# Designing an Antibody Fv Against a Bacterial Acyl-CoA Thioesterase

## The target and its site

The target was a Tol-pal system-associated acyl-CoA thioesterase from Alphaproteobacteria, and the chain studied may be one domain of the full protein. Enzymes of this kind cut the thioester bond of acyl-CoA molecules.

Target sequence: MTSPPHVFPVTVYYEDTDMGGIVYHANYLKYIERARSAWVRDMGIDQNVLRDTEGLIFAVRRVEADYLGPARLDDALTVETSTLALTGARLVMAQKVLRGADVIFTAQVTVACLTLAGRPVKLPARLRTAL

The binder was an antibody Fv, a heavy and a light variable domain. Its residues are numbered sequentially along each chain and are always labelled heavy or light here; the other residues named belong to the target.

Starting antibody, heavy chain then light chain: VH: EVQLQESGPSLVKPSQTLSLTCSVTGDSFTLDDISWIRKFPGNKLEYMGYIDVDDDIFYHPSLKSRISITRDTSKNQHYLQLSSVTTEDTATYYCANDNLEYWGEGTLVTVSA VL: DIVLTQSPATLSVTPGDSVSLSCRASQSVEGMLHWYQQKSHESPRLLIKYISRRESGIPSRFSGSGSGTDFTLSINSVETEDFGMYFCQQDLTRPDTFGGGTKLEIK

The structures and the effects of every swap were worked out by computer, from modelled interfaces, and none was measured at the bench. Whether any of these antibodies really binds is unknown.

The site combined greasy and charged patches. Strands supplied Leu84, Ala85, Leu86 and Val92, along with Arg61 and Gln108. A neighboring loop ran through Thr87, Gly88, Ala89 and Arg90, and another held Arg119, Pro120, Val121 and Lys122. A helix offered Ala125, Arg128 and Thr129. Much of the charge was positive.

The starting antibody met that charge with acids. In the model, heavy Asp33 paired with Arg90, heavy Asp54 and Asp56 with Arg61, light Asp91 with Arg128, and light Asp96 with Lys122. Heavy Asp98 reached the Thr87 loop, while light Met32 and Tyr50 lay against the helix.

Each round changed one or two residues of the current lead, the best design up to that point. A swap was carried forward only if the new design ranked above that lead.

## The Arg61 edge and the helix

Round 1 made the heavy-chain swap D56G, in CDR-H2. It left the predicted stability of the complex about where it was, so the starting design remained the current lead. Heavy Asp56 had formed a salt bridge with Arg61 and packed against Pro120. Glycine, with no side chain, kept no steady contact with the target. Heavy Asp54 gained a salt bridge with Arg90, which may have made up for the loss.

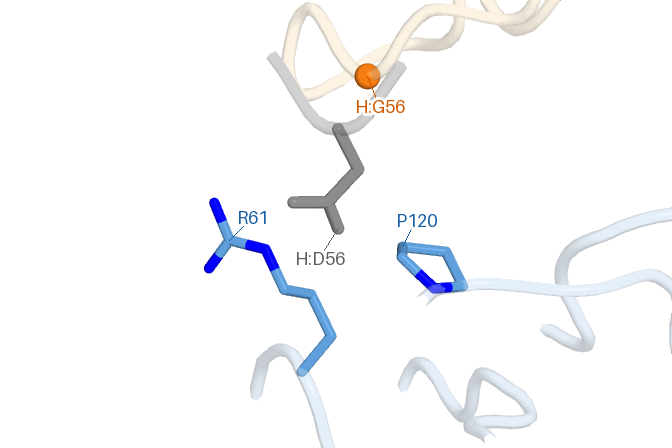
Close-up of heavy D56G with target residues Arg61 and Pro120; the old side chain is gray, the new one orange and the target's residues blue. Throughout, dashed lines are the polar contacts of just the one model drawn; a bond that most other predictions lack is treated as absent in the text.

Round 2 paired two light-chain swaps, R53N in CDR-L2 and L92D in CDR-L3. Together they were predicted to destabilize the complex severely, and neither was kept. Before the change, light Arg53 only grazed Thr129, while the backbone of light Leu92 hydrogen-bonded to Arg128. Afterwards neither new residue could be placed reliably in the model. The contacts therefore do not explain the drop, and the two swaps cannot be judged separately.

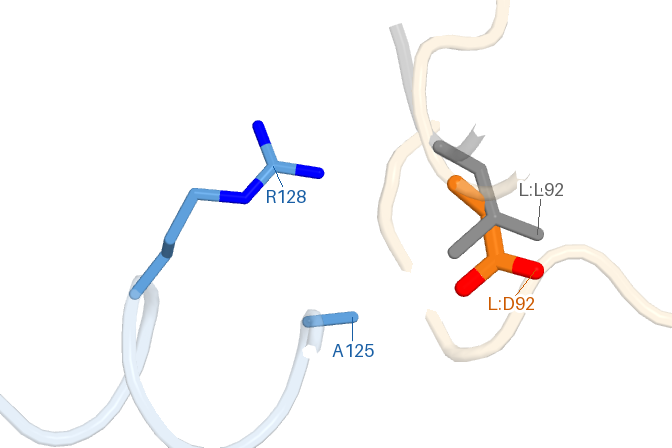
Close-up of light L92D with target residues Ala125 and Arg128.

Round 3 tested the light-chain swap M32I, in CDR-L1. The new design was superior by the score and became the current lead. Light Met32 had packed on Ala125, Arg128 and Thr129; isoleucine held the first two and let go of Thr129. Elsewhere, heavy Phe29 now packed on Val92, heavy Asp98 hydrogen-bonded to Thr87, and light Glu30 packed on Ala125, although heavy Asp56 lost its salt bridge with Arg61. A plausible reading is that a compact, greasy side chain suits the small Ala125 and the carbon-rich part of Arg128.

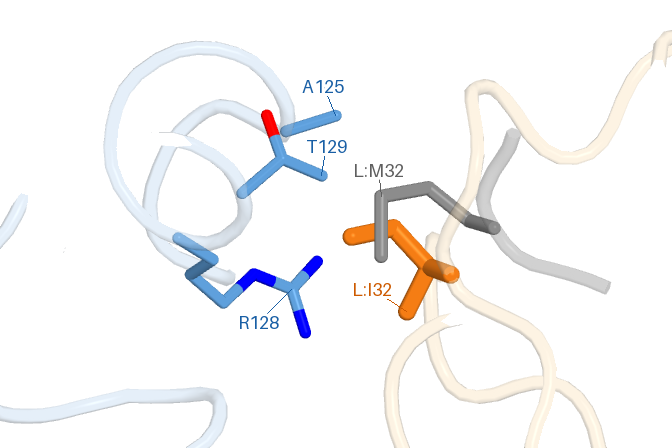
Close-up of light M32I with target residues Ala125, Arg128 and Thr129.

## The greasy strands and the Thr87 loop

Round 4 changed two neighbors in CDR-H1, heavy F29I and heavy T30G. The pair made no real difference to the predicted stability, and the current lead stood. Heavy Phe29 had packed on Leu84, Val92 and Gln108, whereas isoleucine made only light contact with Ala85, Val92 and Gln108. Heavy Thr30 had brushed Thr87, and glycine gave that up. The contacts thinned without a matching penalty, and the model does not show why.

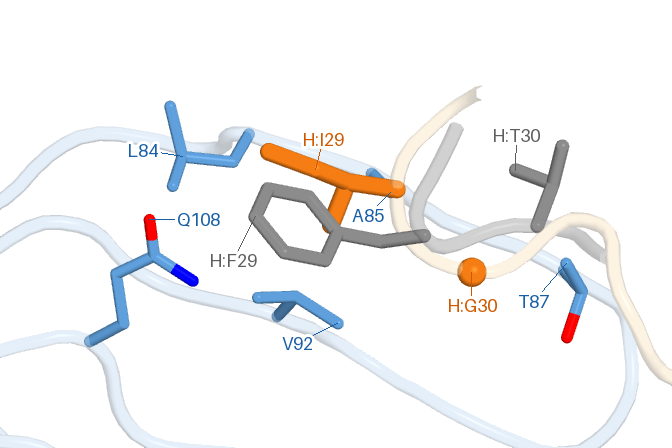
Close-up of heavy F29I and heavy T30G with target residues Leu84, Ala85, Thr87, Val92 and Gln108.

Round 5 put valine in place of an acid in CDR-H3, heavy D98V. By the score this was inferior, and the swap was dropped. The side chain of heavy Asp98 had hydrogen-bonded to Thr87 and to the backbone of Gly88 and Ala89, besides packing on Thr87. Valine kept the packing but lost all of those hydrogen bonds, because its side chain is purely hydrocarbon. That loss is the likeliest reason for the weaker prediction, though heavy Phe29 also lost its packing on Gln108.

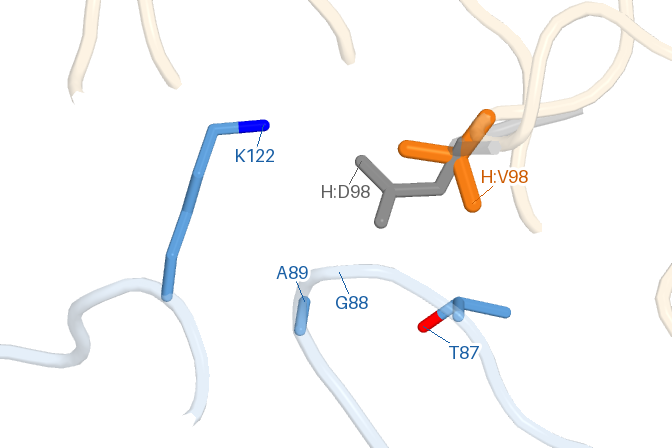
Close-up of heavy D98V with target residues Thr87, Gly88, Ala89 and Lys122.

## Around the helix, Arg90 and Lys122

Round 6 removed a single hydroxyl group from CDR-L2 with the light-chain swap Y50F. The prediction barely moved, and light Tyr50 stayed in the lead. Both side chains packed on Arg128 and Thr129. The aromatic ring seems to have done the work here, with the hydroxyl adding little.

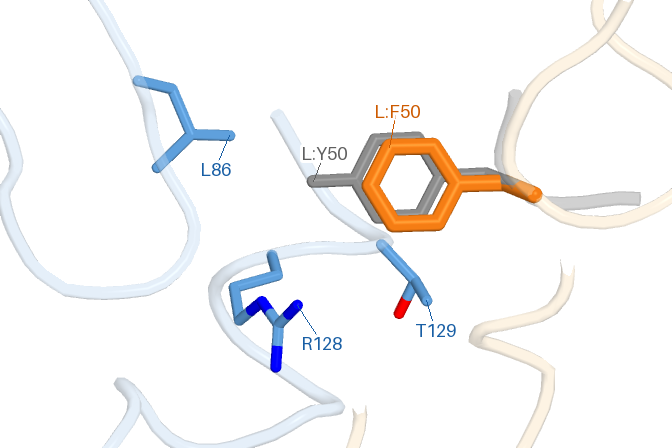
Close-up of light Y50F with target residues Leu86, Arg128 and Thr129.

Round 7 replaced an acid in CDR-H1 with a greasy residue, heavy D33I. The complex was predicted to be neither clearly more nor clearly less stable, so the lead was unchanged. In the current lead, heavy Asp33 only grazed Ala89 and Arg90, and isoleucine did the same. Nearby, heavy Asp32 picked up a salt bridge with Arg90, while heavy Phe29 lost its packing on Leu84 and Gln108. The new salt bridge may have offset the lost packing.

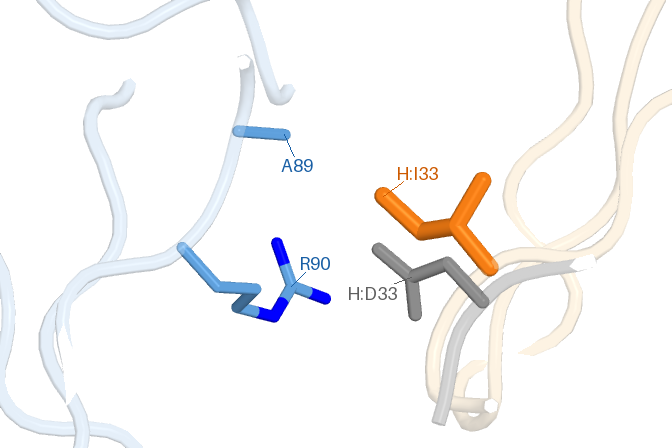
Close-up of heavy D33I with target residues Ala89 and Arg90.

Round 8 joined heavy N99Q, in CDR-H3, to light Y50W, in CDR-L2. The combination was predicted to destabilize the complex, and both swaps were discarded. The side chain of heavy Asn99 had hydrogen-bonded to the backbone of Leu86 and packed on Thr87; glutamine kept only the hydrogen bond. Light Tyr50 had packed on Arg128 and Thr129, and the bulkier tryptophan kept only Thr129. Heavy Asp56 regained its salt bridge with Arg61 but lost Pro120, and heavy Phe29 lost Val92 and Gln108. Losses at both sites fit the poorer result, but the round cannot say which swap mattered more.

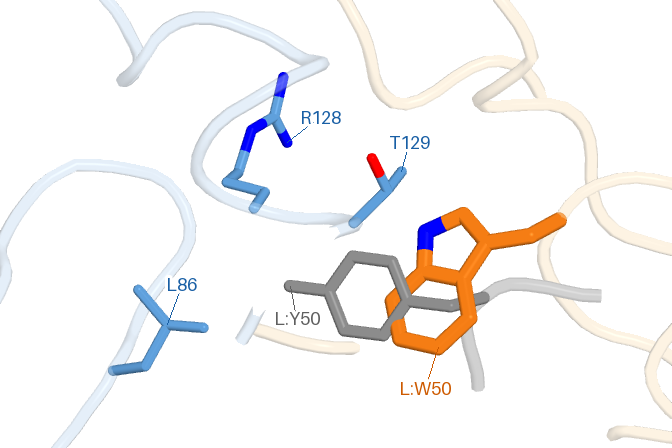
Close-up of light Y50W with target residues Leu86, Arg128 and Thr129.

Round 9 cut a long side chain back to nothing in CDR-L3, light R94G. The design was inferior by the score, and the arginine stayed. Light Arg94 sat close to Lys122, a like charge, yet it also packed on that residue. Glycine removed the repulsion and nearly all the contact with it. Packing at this spot probably counted for more than relief from the like charge. Heavy Phe29 also lost Leu84, and heavy Asp98 lost its hydrogen bond to the backbone of Ala89.

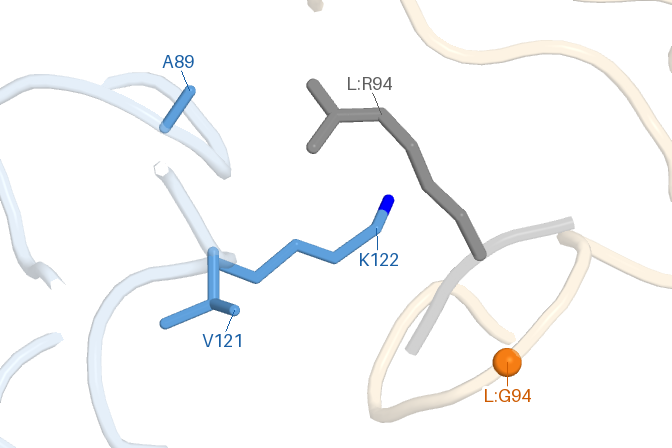
Close-up of light R94G with target residues Ala89, Val121 and Lys122.

Round 10 trimmed one carbon from a CDR-L2 residue, light I51V. It had next to no predicted effect, and the current lead held. Neither side chain made steady contact with the target, which fits so small a response. Farther away, heavy Asp56 regained its salt bridge with Arg61 and heavy Phe29 lost its packing on Val92.

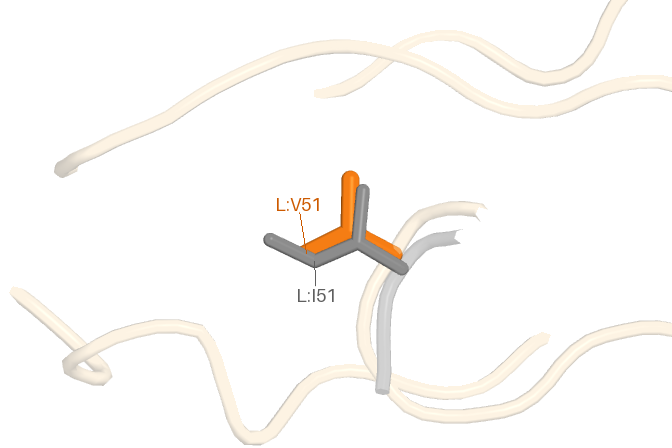
Close-up of light I51V, where no target residue is close enough to be drawn.

## The strands, Pro120 and Arg90

Round 11 combined heavy F29L, in CDR-H1, with heavy D56W, in CDR-H2. The pair was predicted to stabilize the complex, and both swaps entered the current lead. Heavy Phe29 had packed on Leu84, Val92 and Gln108; leucine packed on Leu84, Ala85 and Val92, an all-greasy set. Heavy Asp56 had been packing on Pro120 alone, and tryptophan covered Arg119 as well. A broad aromatic ring offers more surface to such neighbors than a short acid does, but the gain belongs to the pair, since neither swap was tried alone.

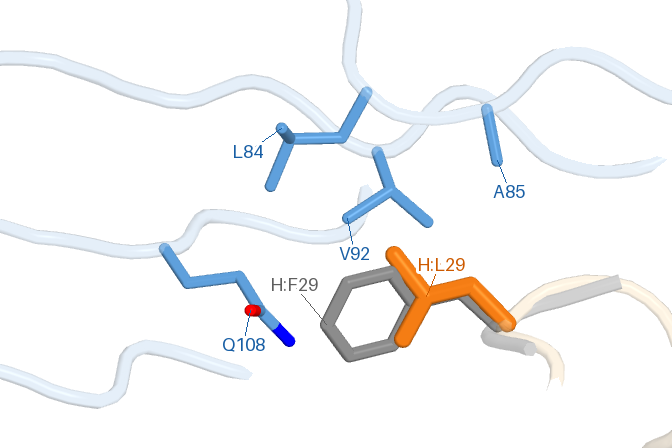
Close-up of heavy F29L with target residues Leu84, Ala85, Val92 and Gln108.

Round 12 lengthened an acid in CDR-H2, heavy D52E, and enlarged the CDR-L1 residue changed earlier, light I32F. The result was far inferior by the score, and neither swap was kept. Heavy Asp52 had formed a salt bridge with Arg90, and light Ile32 had packed on Ala125 and Arg128. Neither replacement settled into a position the model could trust, so the contacts cannot show the cause or divide the blame.

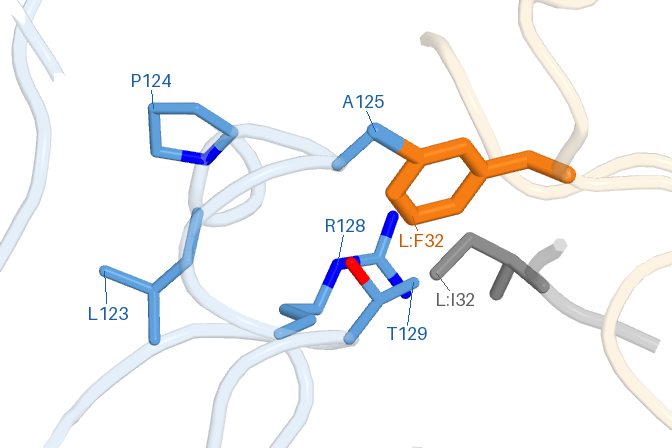
Close-up of light I32F with target residues Leu123, Pro124, Ala125, Arg128 and Thr129.

Round 13 returned to the same CDR-H2 position with heavy D52S alone. Predicted stability stayed level, and the aspartate was retained. Serine carries no charge, so the salt bridge with Arg90 gave way to a slight touch. Heavy Asp54 formed a salt bridge with Arg90 instead, which may have balanced the loss, even though heavy Trp56 no longer packed on Arg119.

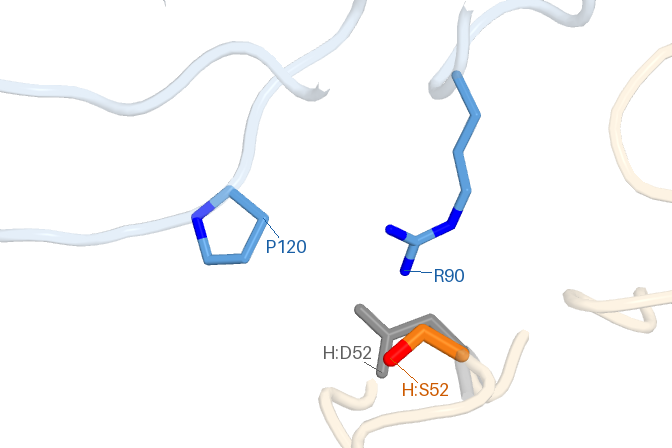
Close-up of heavy D52S with target residues Arg90 and Pro120.

Round 14 shortened the new CDR-H1 leucine, heavy L29V. Once more the prediction was nearly flat, and leucine remained. Valine kept its packing on Val92 but gave up Leu84 and Ala85, as a smaller side chain might. Why this cost so little is not clear from the contacts.

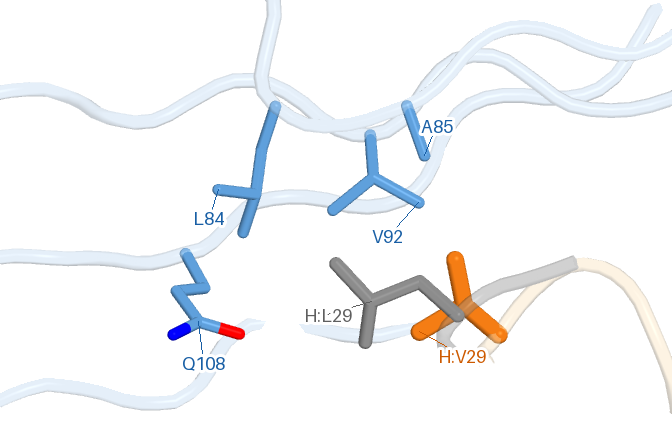
Close-up of heavy L29V with target residues Leu84, Ala85, Val92 and Gln108.

## The CDR-H3 tip, CDR-H2 and Lys122

Round 15 brought in heavy N99R, in CDR-H3, and light L92Y, in CDR-L3. As a pair they were predicted to destabilize the complex, and the lead was left alone. Locally little was lost: heavy Arg99 kept its hydrogen bond to the backbone of Leu86 and its packing on Thr87, while light Tyr92 kept its backbone hydrogen bond to Arg128 and added packing on Ala125. The losses came elsewhere. Heavy Asp98 lost its hydrogen bonds to Thr87 and to the backbone of Ala89, and light Asp91 lost a salt bridge with Lys122. Those losses are the likelier explanation, but they cannot be traced to one swap.

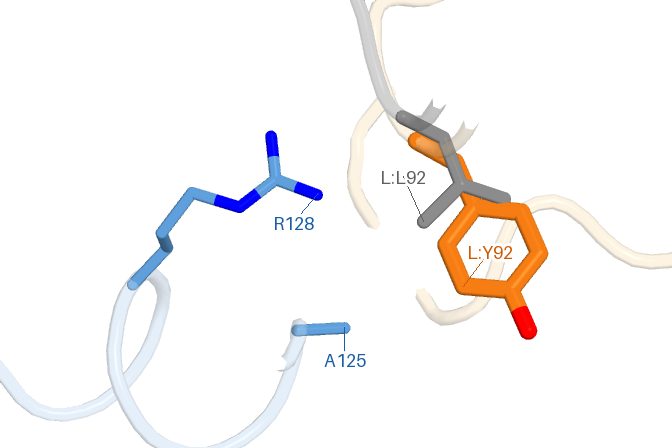
Close-up of light L92Y with target residues Ala125 and Arg128.

Round 16 altered two CDR-H2 positions, heavy V53F and heavy W56N. The new design came out level with the current lead and did not replace it. Heavy Val53 had only skimmed Arg61 and Arg90, and phenylalanine packed on both. Heavy Trp56 had packed on Arg119 and Pro120, and asparagine kept only Pro120. A gain at one position may have covered a loss at the other.

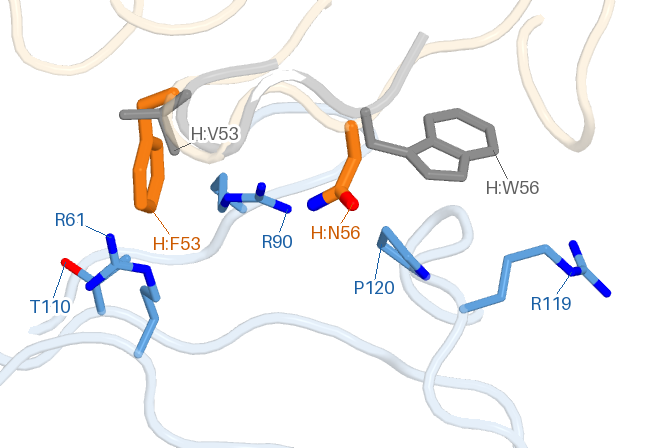
Close-up of heavy V53F and heavy W56N with target residues Arg61, Arg90, Thr110, Arg119 and Pro120.

Round 17 coupled heavy D52N, in CDR-H2, with light R94W, in CDR-L3. This design was superior by the score, and both swaps were carried into the lead. Heavy Asp52 gave up its salt bridge with Arg90, leaving asparagine to touch Arg90 and Pro120 lightly, while heavy Asp33 began to pack on Arg90. Light Arg94 had packed on Lys122 despite the like charge; tryptophan packed on Ala89, Pro120, Val121 and Lys122. The side chain of heavy Asp98 lost its hydrogen bond to the backbone of Gly88. The wider packing, free of the like charge, is a reasonable explanation, though the two swaps were never separated.

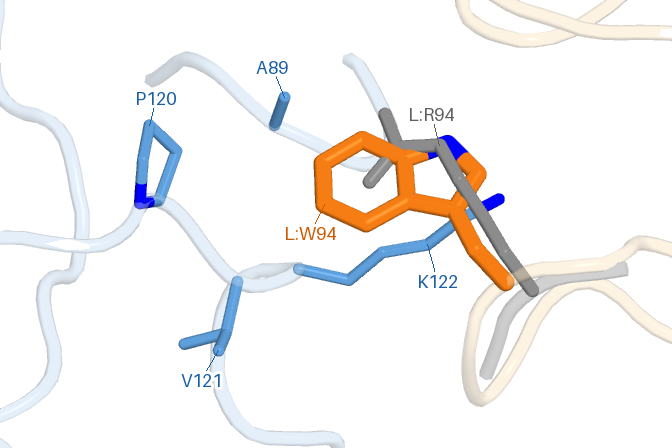
Close-up of light R94W with target residues Ala89, Pro120, Val121 and Lys122.

## The complete interface

The design from round 17 was the overall best, and it was predicted to be far more stable in complex than the starting antibody. It carried heavy F29L, D52N and D56W, and light M32I and R94W.

Final antibody, heavy chain then light chain: VH: EVQLQESGPSLVKPSQTLSLTCSVTGDSLTLDDISWIRKFPGNKLEYMGYINVDDWIFYHPSLKSRISITRDTSKNQHYLQLSSVTTEDTATYYCANDNLEYWGEGTLVTVSA VL: DIVLTQSPATLSVTPGDSVSLSCRASQSVEGILHWYQQKSHESPRLLIKYISRRESGIPSRFSGSGSGTDFTLSINSVETEDFGMYFCQQDLTWPDTFGGGTKLEIK

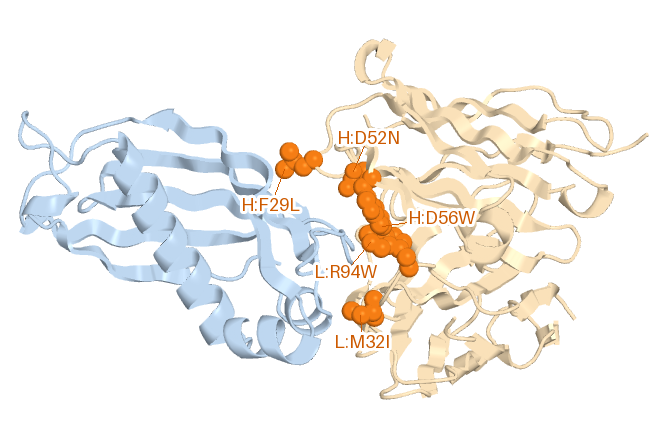
The whole final complex, with the target in pale blue, the binder in pale orange and the side chains that differ from the start shown as orange spheres.

## What this surface asks of a binder

The predictions favor greasy or aromatic packing laid between well-placed acids. At heavy 29, beside Leu84, Ala85 and Val92, a hydrocarbon side chain is the sensible choice. Leucine came in with an improved pair, but the flat results for isoleucine and valine suggest that the exact shape matters little.

At light 32, facing Ala125 and Arg128, isoleucine has the clearest support, because it improved the prediction on its own. Phenylalanine there belonged to a pair that did badly, which is a reason for caution and not a verdict.

Light 94 needs a side chain that packs around Lys122. Glycine alone was worse, and tryptophan arrived with a better pair. An aromatic residue is also a fair choice at heavy 56, near Arg119 and Pro120, although the flat results with glycine and asparagine show that this position is forgiving. At light 50, tyrosine and phenylalanine served equally well, while tryptophan appeared only in a weaker pair.

Among the acids, heavy Asp98 is the one to protect, since its side chain hydrogen-bonds to the Thr87 loop and valine could not replace it. Heavy Asp54 with Arg61, light Asp91 with Arg128 and light Asp96 with Lys122 kept their salt bridges in the final model; none of them was swapped, so their worth is inferred from contacts alone. Not every acid was needed: heavy 52 tolerated serine, and asparagine there was part of the best design.

The predictions advise against stripping the packing from light 94 or the hydrogen-bonding side chain from heavy 98. Changes at heavy 99 and light 92 also call for care, because every pair that included one of them lost ground, even though no single swap there was tested.